Client: The target is a bacterial toxin, with this sequence: MAKVIFRQEAINDLNDIWTYTYEKWSEKQADTYYATIKITCSGIGENPTIGKEYHGINRKLLGLTSGKHIIFYQQISNERIEIVRILHERMDLENQITY

The starting nanobody, numbered sequentially along its chain, is: EVQLVESGGGLVQAGGSLRLSCAASGFTVTDLFMDWYRQAPGKQRVVVASILIGGYPYYSNSVKGRFTISRDNAKNTVYLQMNSLKPEDTAVYYCAAKEFPVTTGSVLRYWGQGTQVTVSS

The two are predicted to dock like this:
């Protein structure tokens, strides 16, 4: 089981997702969606190969869908997974992810 | 054993300032979402300010630029500095904490008792 750590950009993404969902829908929906994303991230630590490869962006980058967002992550070591970004599925992914 | 104790509410004239405090025990304030809610008479309880993951502040549009949320980790206390107060800010203000256990996917909320803020014209 790998330890899941978050890049600062991914933390910013989570905060933006909560804020947008709260303002557009409700606190209940924001909290529920945030909780779902956290569970999905925890599941990546249990099975780091679960995501899809995103070869057009980075050969090491994997992505796993949670709701309307894709959790982008990479394995840093045998024991560590880094969540790189959490982006809406309709975003221009190449311009949002830095190597 | 989670406890949240608010203080600092009161009566103030429009344009004035108040500082609310929320002393936390039974957990560390950096581990959870820390929020200030308010509930005006006949209205739903709504978030006015939060400290999100990593210490990032959120403010509702109605208070942005006037209110500042902060925390003192050594005192395990969260603050809401309220400046340029308006009669529309009159409400009961609640300190709250939220956690998101990955084992259940639930949201657990802990509430303070609330403190009244009244802004007179």
């Amino acid at each position: 089981m790998a330890k899941v750590i978050f890049r600062q950009e991914a933390i910013n993404d989570l905060n933006d997702i909560w804020t947008y969902t709260y303002e557009k829908w409700s606190e209940k929906q924001a909290d529920t969606y945030y909780a779902t994303i956290k569970i999905t991230c925890s599941g990546i630590g249990e099975n780091p190969t679960i995501g899809k490869e995103y070869h057009g962006i980075n050969r090491k980058l994997l992505g796993l869908t949670s709701g309307k967002h894709i959790i982008f992550y990479q394995q840093i070591s045998n024991e560590r997974i880094e969540i790189v970004r959490i982006l809406h599925e309709r975003m221009d992914l190449e311009n949002q992810i830095t190597y | 054993e989670v406890q949240l104790v608010e203080s600092g509410g009161g009566l103030v004239q429009a344009g004035g300032s108040l500082r609310l405090s929320c002393a936390a025990s039974g957990f560390t304030v950096t581990d959870l979402f820390m929020d200030w809610y308010r509930q005006a008479p006949g209205k739903q309880r709504v978030v006015v300010a939060s400290i999100l993951i990593g210490g990032y502040p959120y403010y509702s549009n109605s208070v942005k630029g006037r209110f500042t949320i902060s925390r003192d980790n050594a005192k395990n206390t969260v603050y809401l500095q309220m400046n340029s107060l308006k009669p529309e800010d009159t409400a009961v203000y609640y300190c709250a904490a939220k956690e998101f256990p990955v084992t259940t996917g639930s949201v657990l909320r802990y509430w303070g008792q609330g403190t009244q803020v009244t802004v007179s014209s």

Consultant: Every structure and effect here comes from a structure prediction model, with no binding measurements behind it.

Client: How would you characterise the impact of Y56F/F100V/G105R in the binder on the bound state?

Consultant: The bound state is predicted to be greatly destabilised. In the starting binder, Y56 rests on target N15, F100 lies against target D31, Y34 and A35, and G105 grazes target A35 and I39. The mutant has no reliable pose, so the blame cannot be divided among the changes.

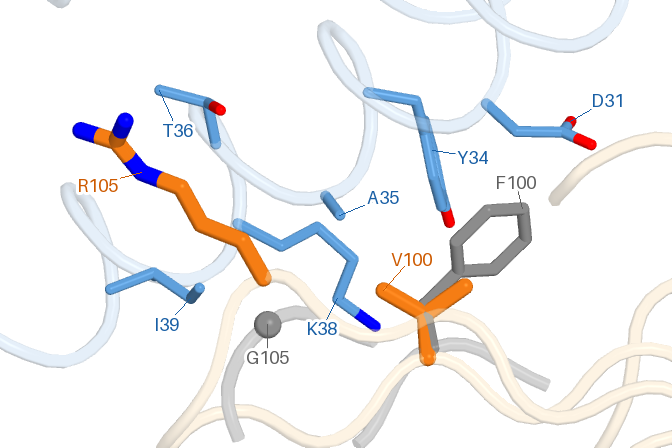
F100V and G105R near target D31, Y34, A35 and I39, with old side chains gray, new ones orange and target residues blue. Only one of the repeated predictions is pictured each time, with dashes for its possible hydrogen bonds; the text counts only contacts that most of the models share.

Client: Does V102F reduce the binder's affinity for the target?

Consultant: No, predicted affinity stays about as it is. Binder V102 touches target K38 and S42, and the larger ring also reaches target V4, F6 and C41. However, binder R109 loses its salt bridge to target E27, which may offset the extra packing.

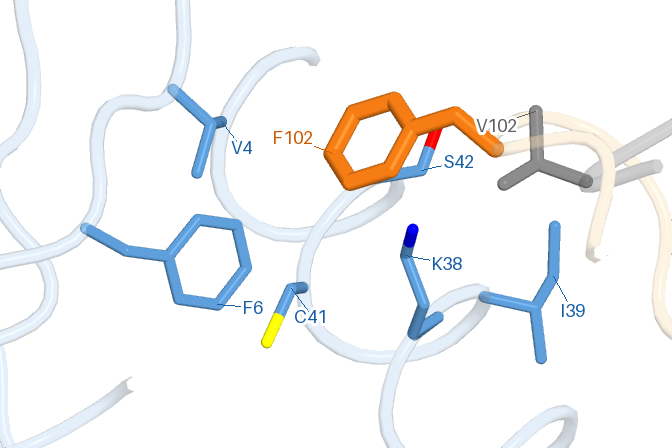
V102F with target V4, F6, K38, C41 and S42.

Client: Should I prioritize Y56H when choosing which binders to make?

Consultant: There is no particular reason to; expected binding is essentially unchanged. In CDR2, tyrosine leans on target N15, whereas histidine only brushes it, suggesting that this contact contributes little. The starting design remains the current lead.

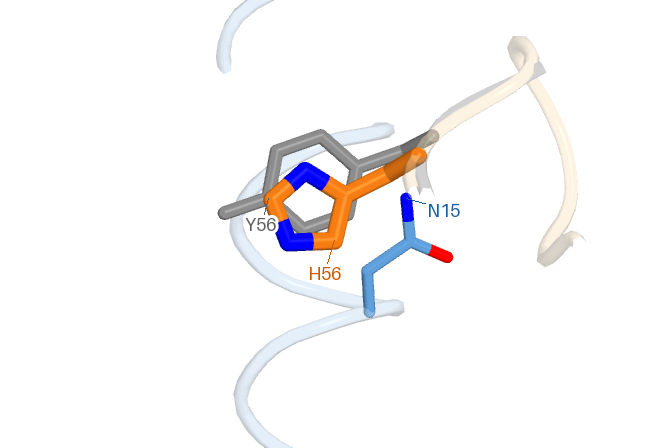
Y56H beside target N15.

Client: What does Y58H do to the bound state?

Consultant: It stabilises the modelled complex, and this mutant becomes the current lead. The CDR2 tyrosine lies against target W18, T19, Y22 and E23. Histidine keeps the first three contacts and hydrogen bonds to E23, so a smaller polar ring may suit this patch better. Elsewhere, binder V47 gains contact with target E27, while binder I53 lets go of target I11 and Y34.

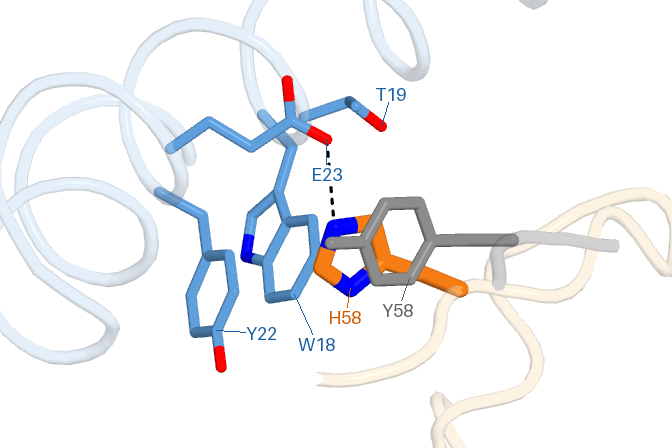
Y58H with target W18, T19, Y22 and E23.

Client: Does L52F lower affinity?

Consultant: Yes, predicted affinity drops sharply. Both side chains sit against target N15 and W18, but with phenylalanine the neighbouring binder I53 loses its backbone hydrogen bond to target N15. The bulkier ring probably nudges CDR2 out of place, and a new hydrogen bond from binder Y56 to target D16 does not make up for it.

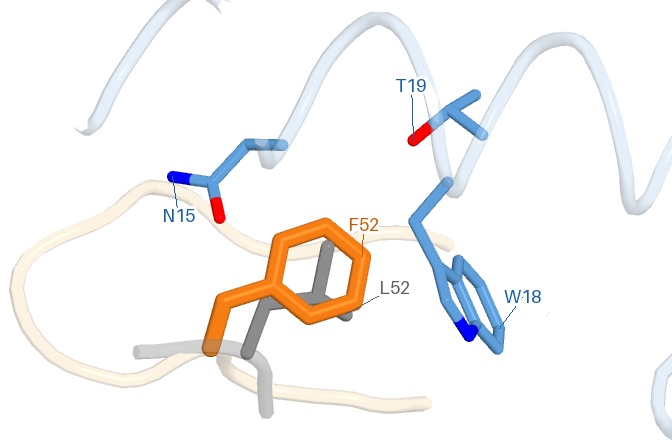
L52F with target N15, W18 and T19.

Client: Should H58M/K98H/F100D be a priority?

Consultant: No, deprioritize it; computed binding falls steeply, and no dependable pose emerges. The changes remove binder H58's hydrogen bond to target E23, binder K98's salt bridges to target E27 and D31, and the ring of binder F100. An aspartate near target D31 could well be repelled, but this mutant cannot isolate that effect.

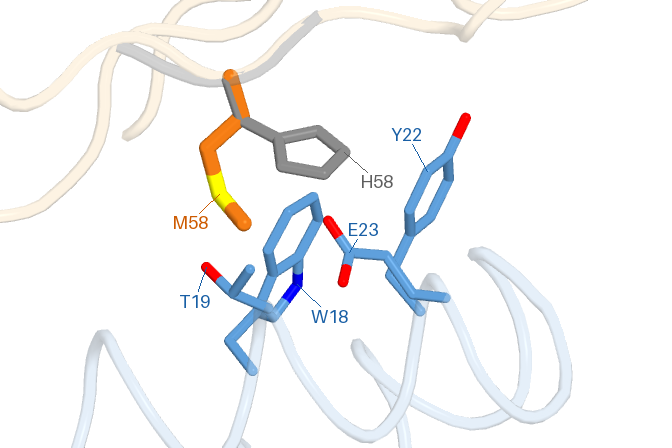
H58M, laid onto the earlier design's pose, with target W18, T19, Y22 and E23.

Client: How does F33G affect the bound state?

Consultant: It is destabilised in the prediction. F33, in CDR1, nestles against target W18 and Y34, while glycine makes no lasting contact. Binder S50 and L52 pick up contacts with those rings, but the hydrogen bonds to target N15 and E23 disappear. The phenylalanine seems to fill the space in a way that also keeps CDR2 aligned.

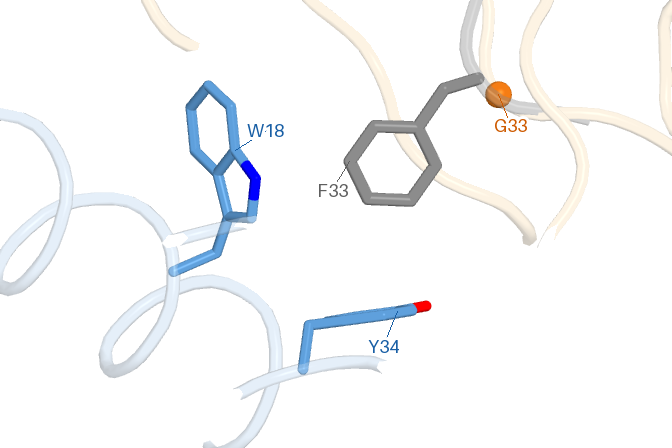
F33G with target W18 and Y34.

Client: Does Y56K weaken binding?

Consultant: No, it raises predicted affinity, and it joins Y58H in the current lead. Before this change, binder Y56 only skims target N15 and T19. Lysine forms a salt bridge with target D16, so a flexible, positively charged side chain apparently makes better use of this position than a ring does.

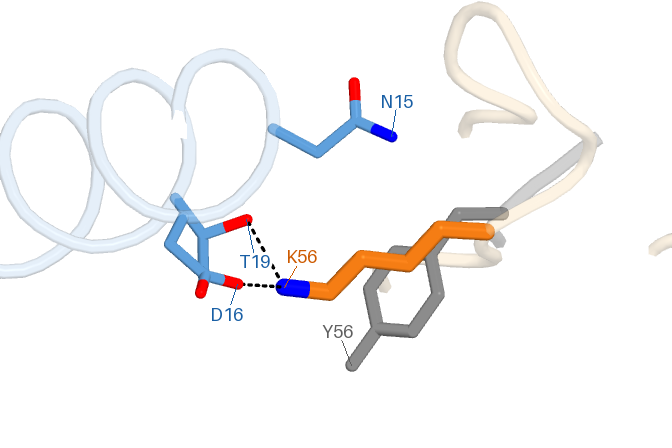
Y56K with target N15, D16 and T19.

Client: Would you prioritize S50M/F100L/V102L?

Consultant: No, binding is expected to fall a long way. In the current lead, S50 just reaches target W18, F100 covers target D31, Y34 and A35, and V102 meets target K38, I39 and S42. The mutant cannot be placed with confidence. Crowding near target W18 and loss of the binder's ring are both plausible causes.

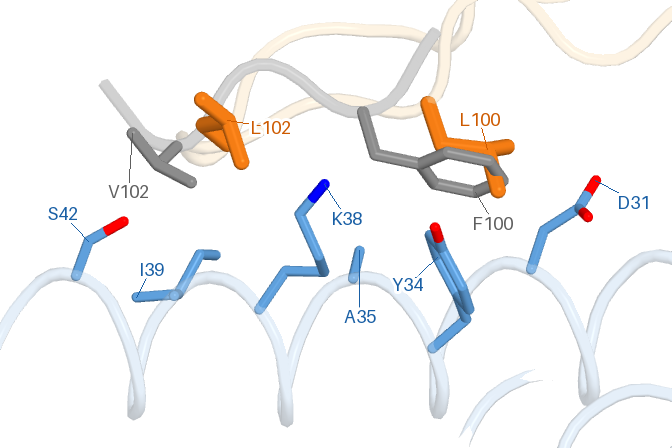
F100L and V102L with target D31, Y34, A35, K38, I39 and S42.

Client: What is the impact of V102T on the complex?

Consultant: Its computed stability is about the same, so valine stays. Threonine is similar in size but more polar, and it loses target K38 and only grazes I39 and S42. Binder P101 settles against target A35 and I39, perhaps compensating, while binder V107 leaves target D31. This part of CDR3 looks tolerant.

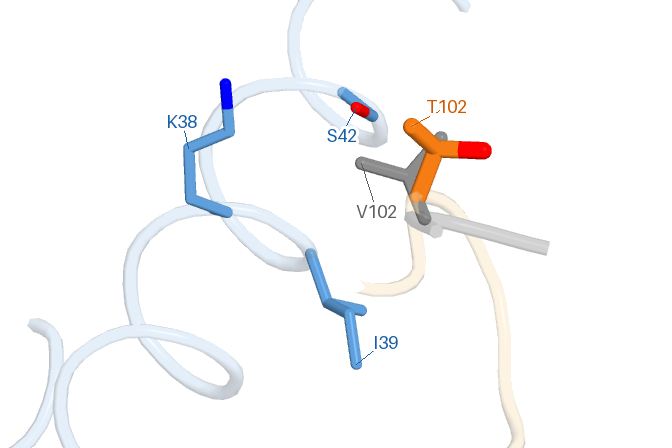
V102T with target K38, I39 and S42.

Client: Does F100Y cost any affinity?

Consultant: Yes, it reduces predicted affinity. Tyrosine keeps this CDR3 position's contacts with target D31, Y34 and A35 and adds a hydrogen bond to D31, so the contacts do not explain the loss. One possibility is that stripping water from the hydroxyl costs more than the bond returns.

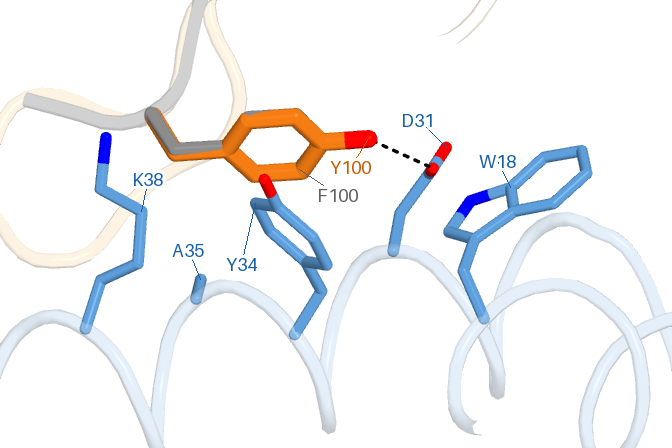
F100Y with target W18, D31, Y34, A35 and K38.

Client: Is F33L/I53T/G105N one to make early?

Consultant: No, modelled binding is much weaker, and the binder shifts on the target. Binder L33 holds target W18 but not Y34, T53 lacks the backbone hydrogen bond to target N15, and N105 presses on target K38 and I39, where glycine hardly engaged the helix. Binder K98 and F100 now reach target W18. With the whole pose moving, no single change can be blamed.

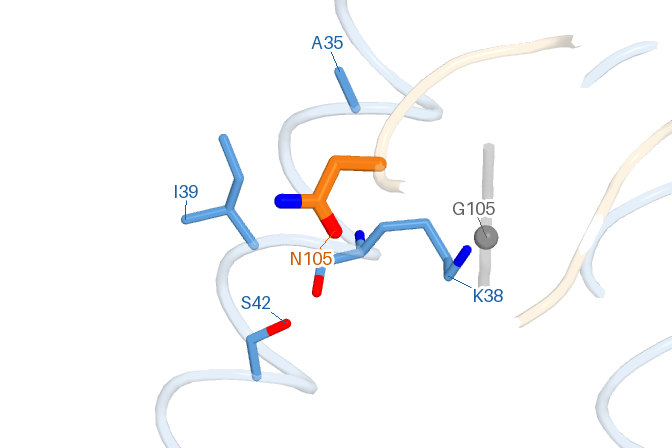
G105N, with the old binder laid onto the new pose, near target A35, K38, I39 and S42.

Client: How would you describe the bound state with I53Q/H58W/K98H?

Consultant: It is predicted to be severely destabilised, with no trustworthy pose. Each replaced residue makes a polar link: I53 through a backbone hydrogen bond to target N15, H58 to target E23, and K98 to target E27 and D31. Disturbing them together may leave too little to orient the binder.

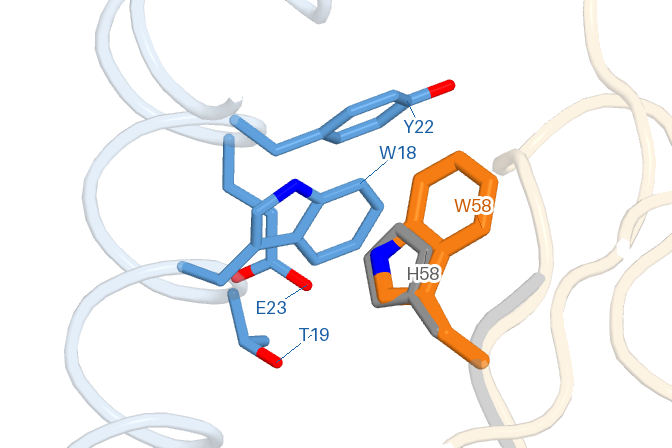
H58W, laid onto the earlier design's pose, with target W18, T19, Y22 and E23.

Client: Does L52R reduce affinity?

Consultant: Yes, by a large margin in the prediction. Like leucine, arginine lies along target N15 and W18, and it adds a hydrogen bond to target T19, but binder H58 loses its bond to target E23. Taken with L52F, this suggests that larger side chains here disturb the surrounding CDR2 contacts, whether aromatic or charged.

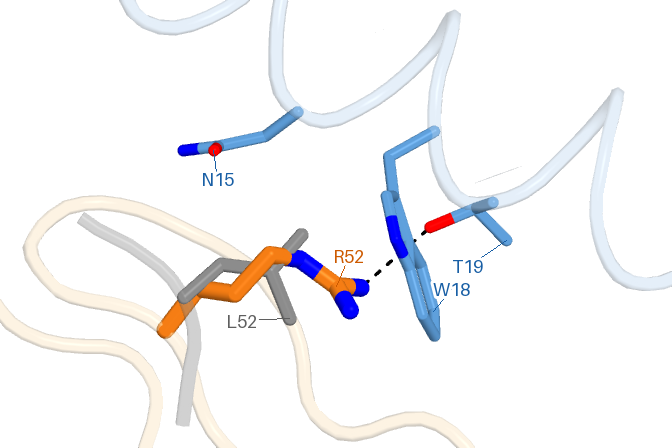
L52R with target N15, W18 and T19.

Client: Should I put L32Y/P57L/H58M high on my list?

Consultant: Yes, prioritize it; predicted binding rises, and it becomes the current lead, with K56 retained. Binder positions 32 and 57 have no stable target contact before or after. Methionine at 58 stays against target W18 and Y22 but gives up T19 and the E23 hydrogen bond, while binder K56 gains contact with target T19. The benefit could come from methionine moulding to the aromatic rings or from altered loop shape, and the mutant does not separate these.

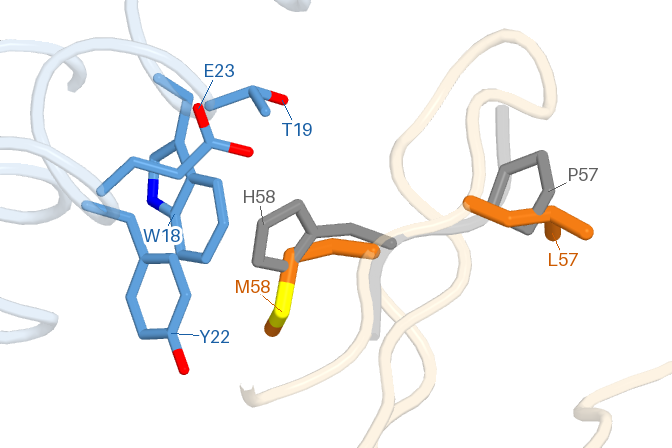
H58M and P57L with target W18, T19, Y22 and E23.

Client: What happens to the bound state with G54Q?

Consultant: It is strongly destabilised in the model, which finds no convincing pose. G54, in CDR2, makes only glancing contact with target I11 and N15. There may be no room for a side chain, or the loop may need a backbone conformation that glycine adopts most easily.

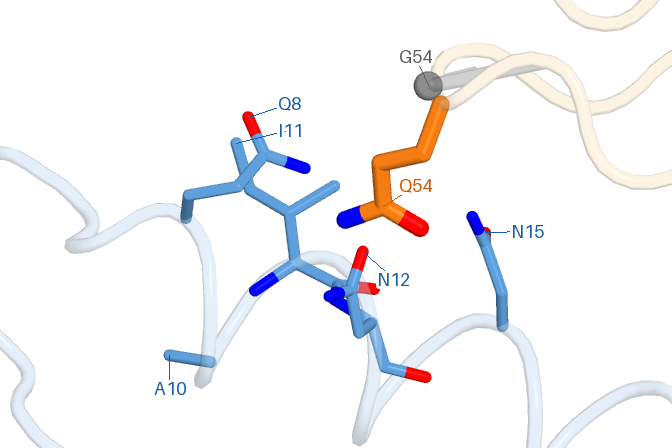
G54Q, laid onto the earlier design's pose, with target Q8, I11, N12 and N15.

Client: Is affinity lower with G105L?

Consultant: No, computed affinity is about level, and the current lead keeps glycine. Leucine turns this CDR3 position's faint contact with target A35 and I39 into fuller packing against A35, T36 and I39. As with V102F, covering more of this helix brings no clear gain.

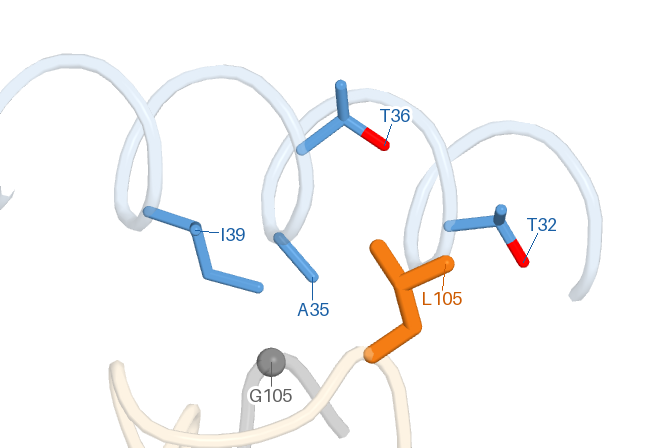
G105L with target T32, A35, T36 and I39.

Client: Does F33W deserve priority?

Consultant: No, expected binding falls. Tryptophan contacts target W18 and Y34 just as phenylalanine does, but binder L52 loses its hold on target W18. Since glycine also does worse, the site appears to favor a particular size, with the double ring crowding a neighbour.

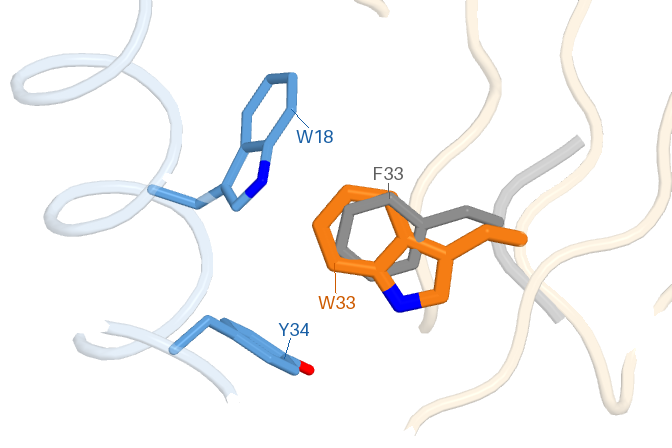
F33W with target W18 and Y34.

Client: How would you characterise the effect of D35Y on the bound state?

Consultant: The predicted complex is heavily destabilised. Binder D35, in CDR1, sits close to the like charge of target E27. Tyrosine removes that pairing but scarcely meets target W18 and E27. Binder framework residues Y37 and V47 lose their packing on target E27, and V47 also loses target Y22. The ring may wedge this region apart, outweighing new contacts from binder K56 and M58 to target T19.

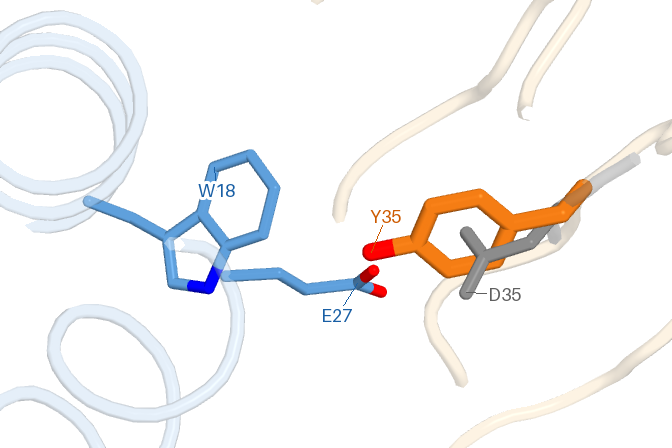
D35Y with target W18 and E27.

Client: Which design ranks best overall?

Consultant: The one carrying L32Y/Y56K/P57L/Y58M relative to the start. It is predicted to bind far better than the starting design, with a confidently modelled interface. Its sequence is: EVQLVESGGGLVQAGGSLRLSCAASGFTVTDYFMDWYRQAPGKQRVVVASILIGGKLMYSNSVKGRFTISRDNAKNTVYLQMNSLKPEDTAVYYCAAKEFPVTTGSVLRYWGQGTQVTVSS

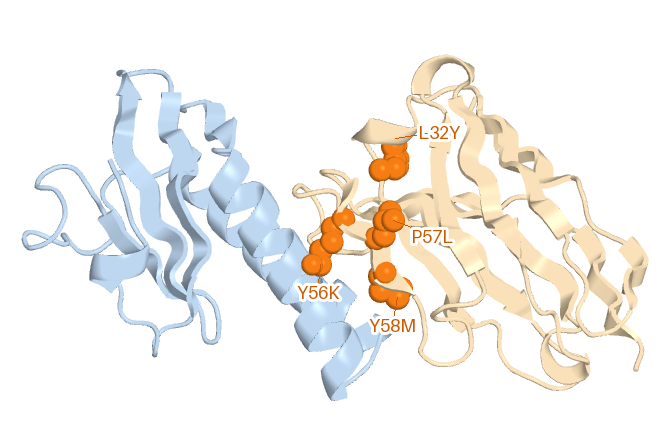
The whole final complex, with the target pale blue, the binder pale orange and the side chains that differ from the start as orange spheres.

Client: What does this target want from a binder?

Consultant: The predictions favor a closely fitted hydrophobic centre around target W18 and Y34, supplied by phenylalanines at binder 33 and 100 and leucine at 52. They favor glycine at binder 54 and an intact backbone hydrogen bond between binder I53 and target N15. At binder 58, facing target W18 and Y22, histidine outperforms tyrosine, and methionine serves well in the company of Y32 and L57.

They also favor positive charge opposite the target's acids: lysine at binder 56 for target D16, and binder K98 and R109 for target E27 and D31, although neither of those two is changed alone. Binder Y37 and V47 support the contact with target E27, and D35 is preferred to tyrosine despite its charge.

Binder positions 102 and 105 tolerate the single changes tried, without predicted gain. The changes to avoid are larger side chains at binder 35, 52 and 54, glycine or tryptophan at 33, and a hydroxyl on the ring at 100. In these predictions, an added contact is worth little if it displaces the ones around it.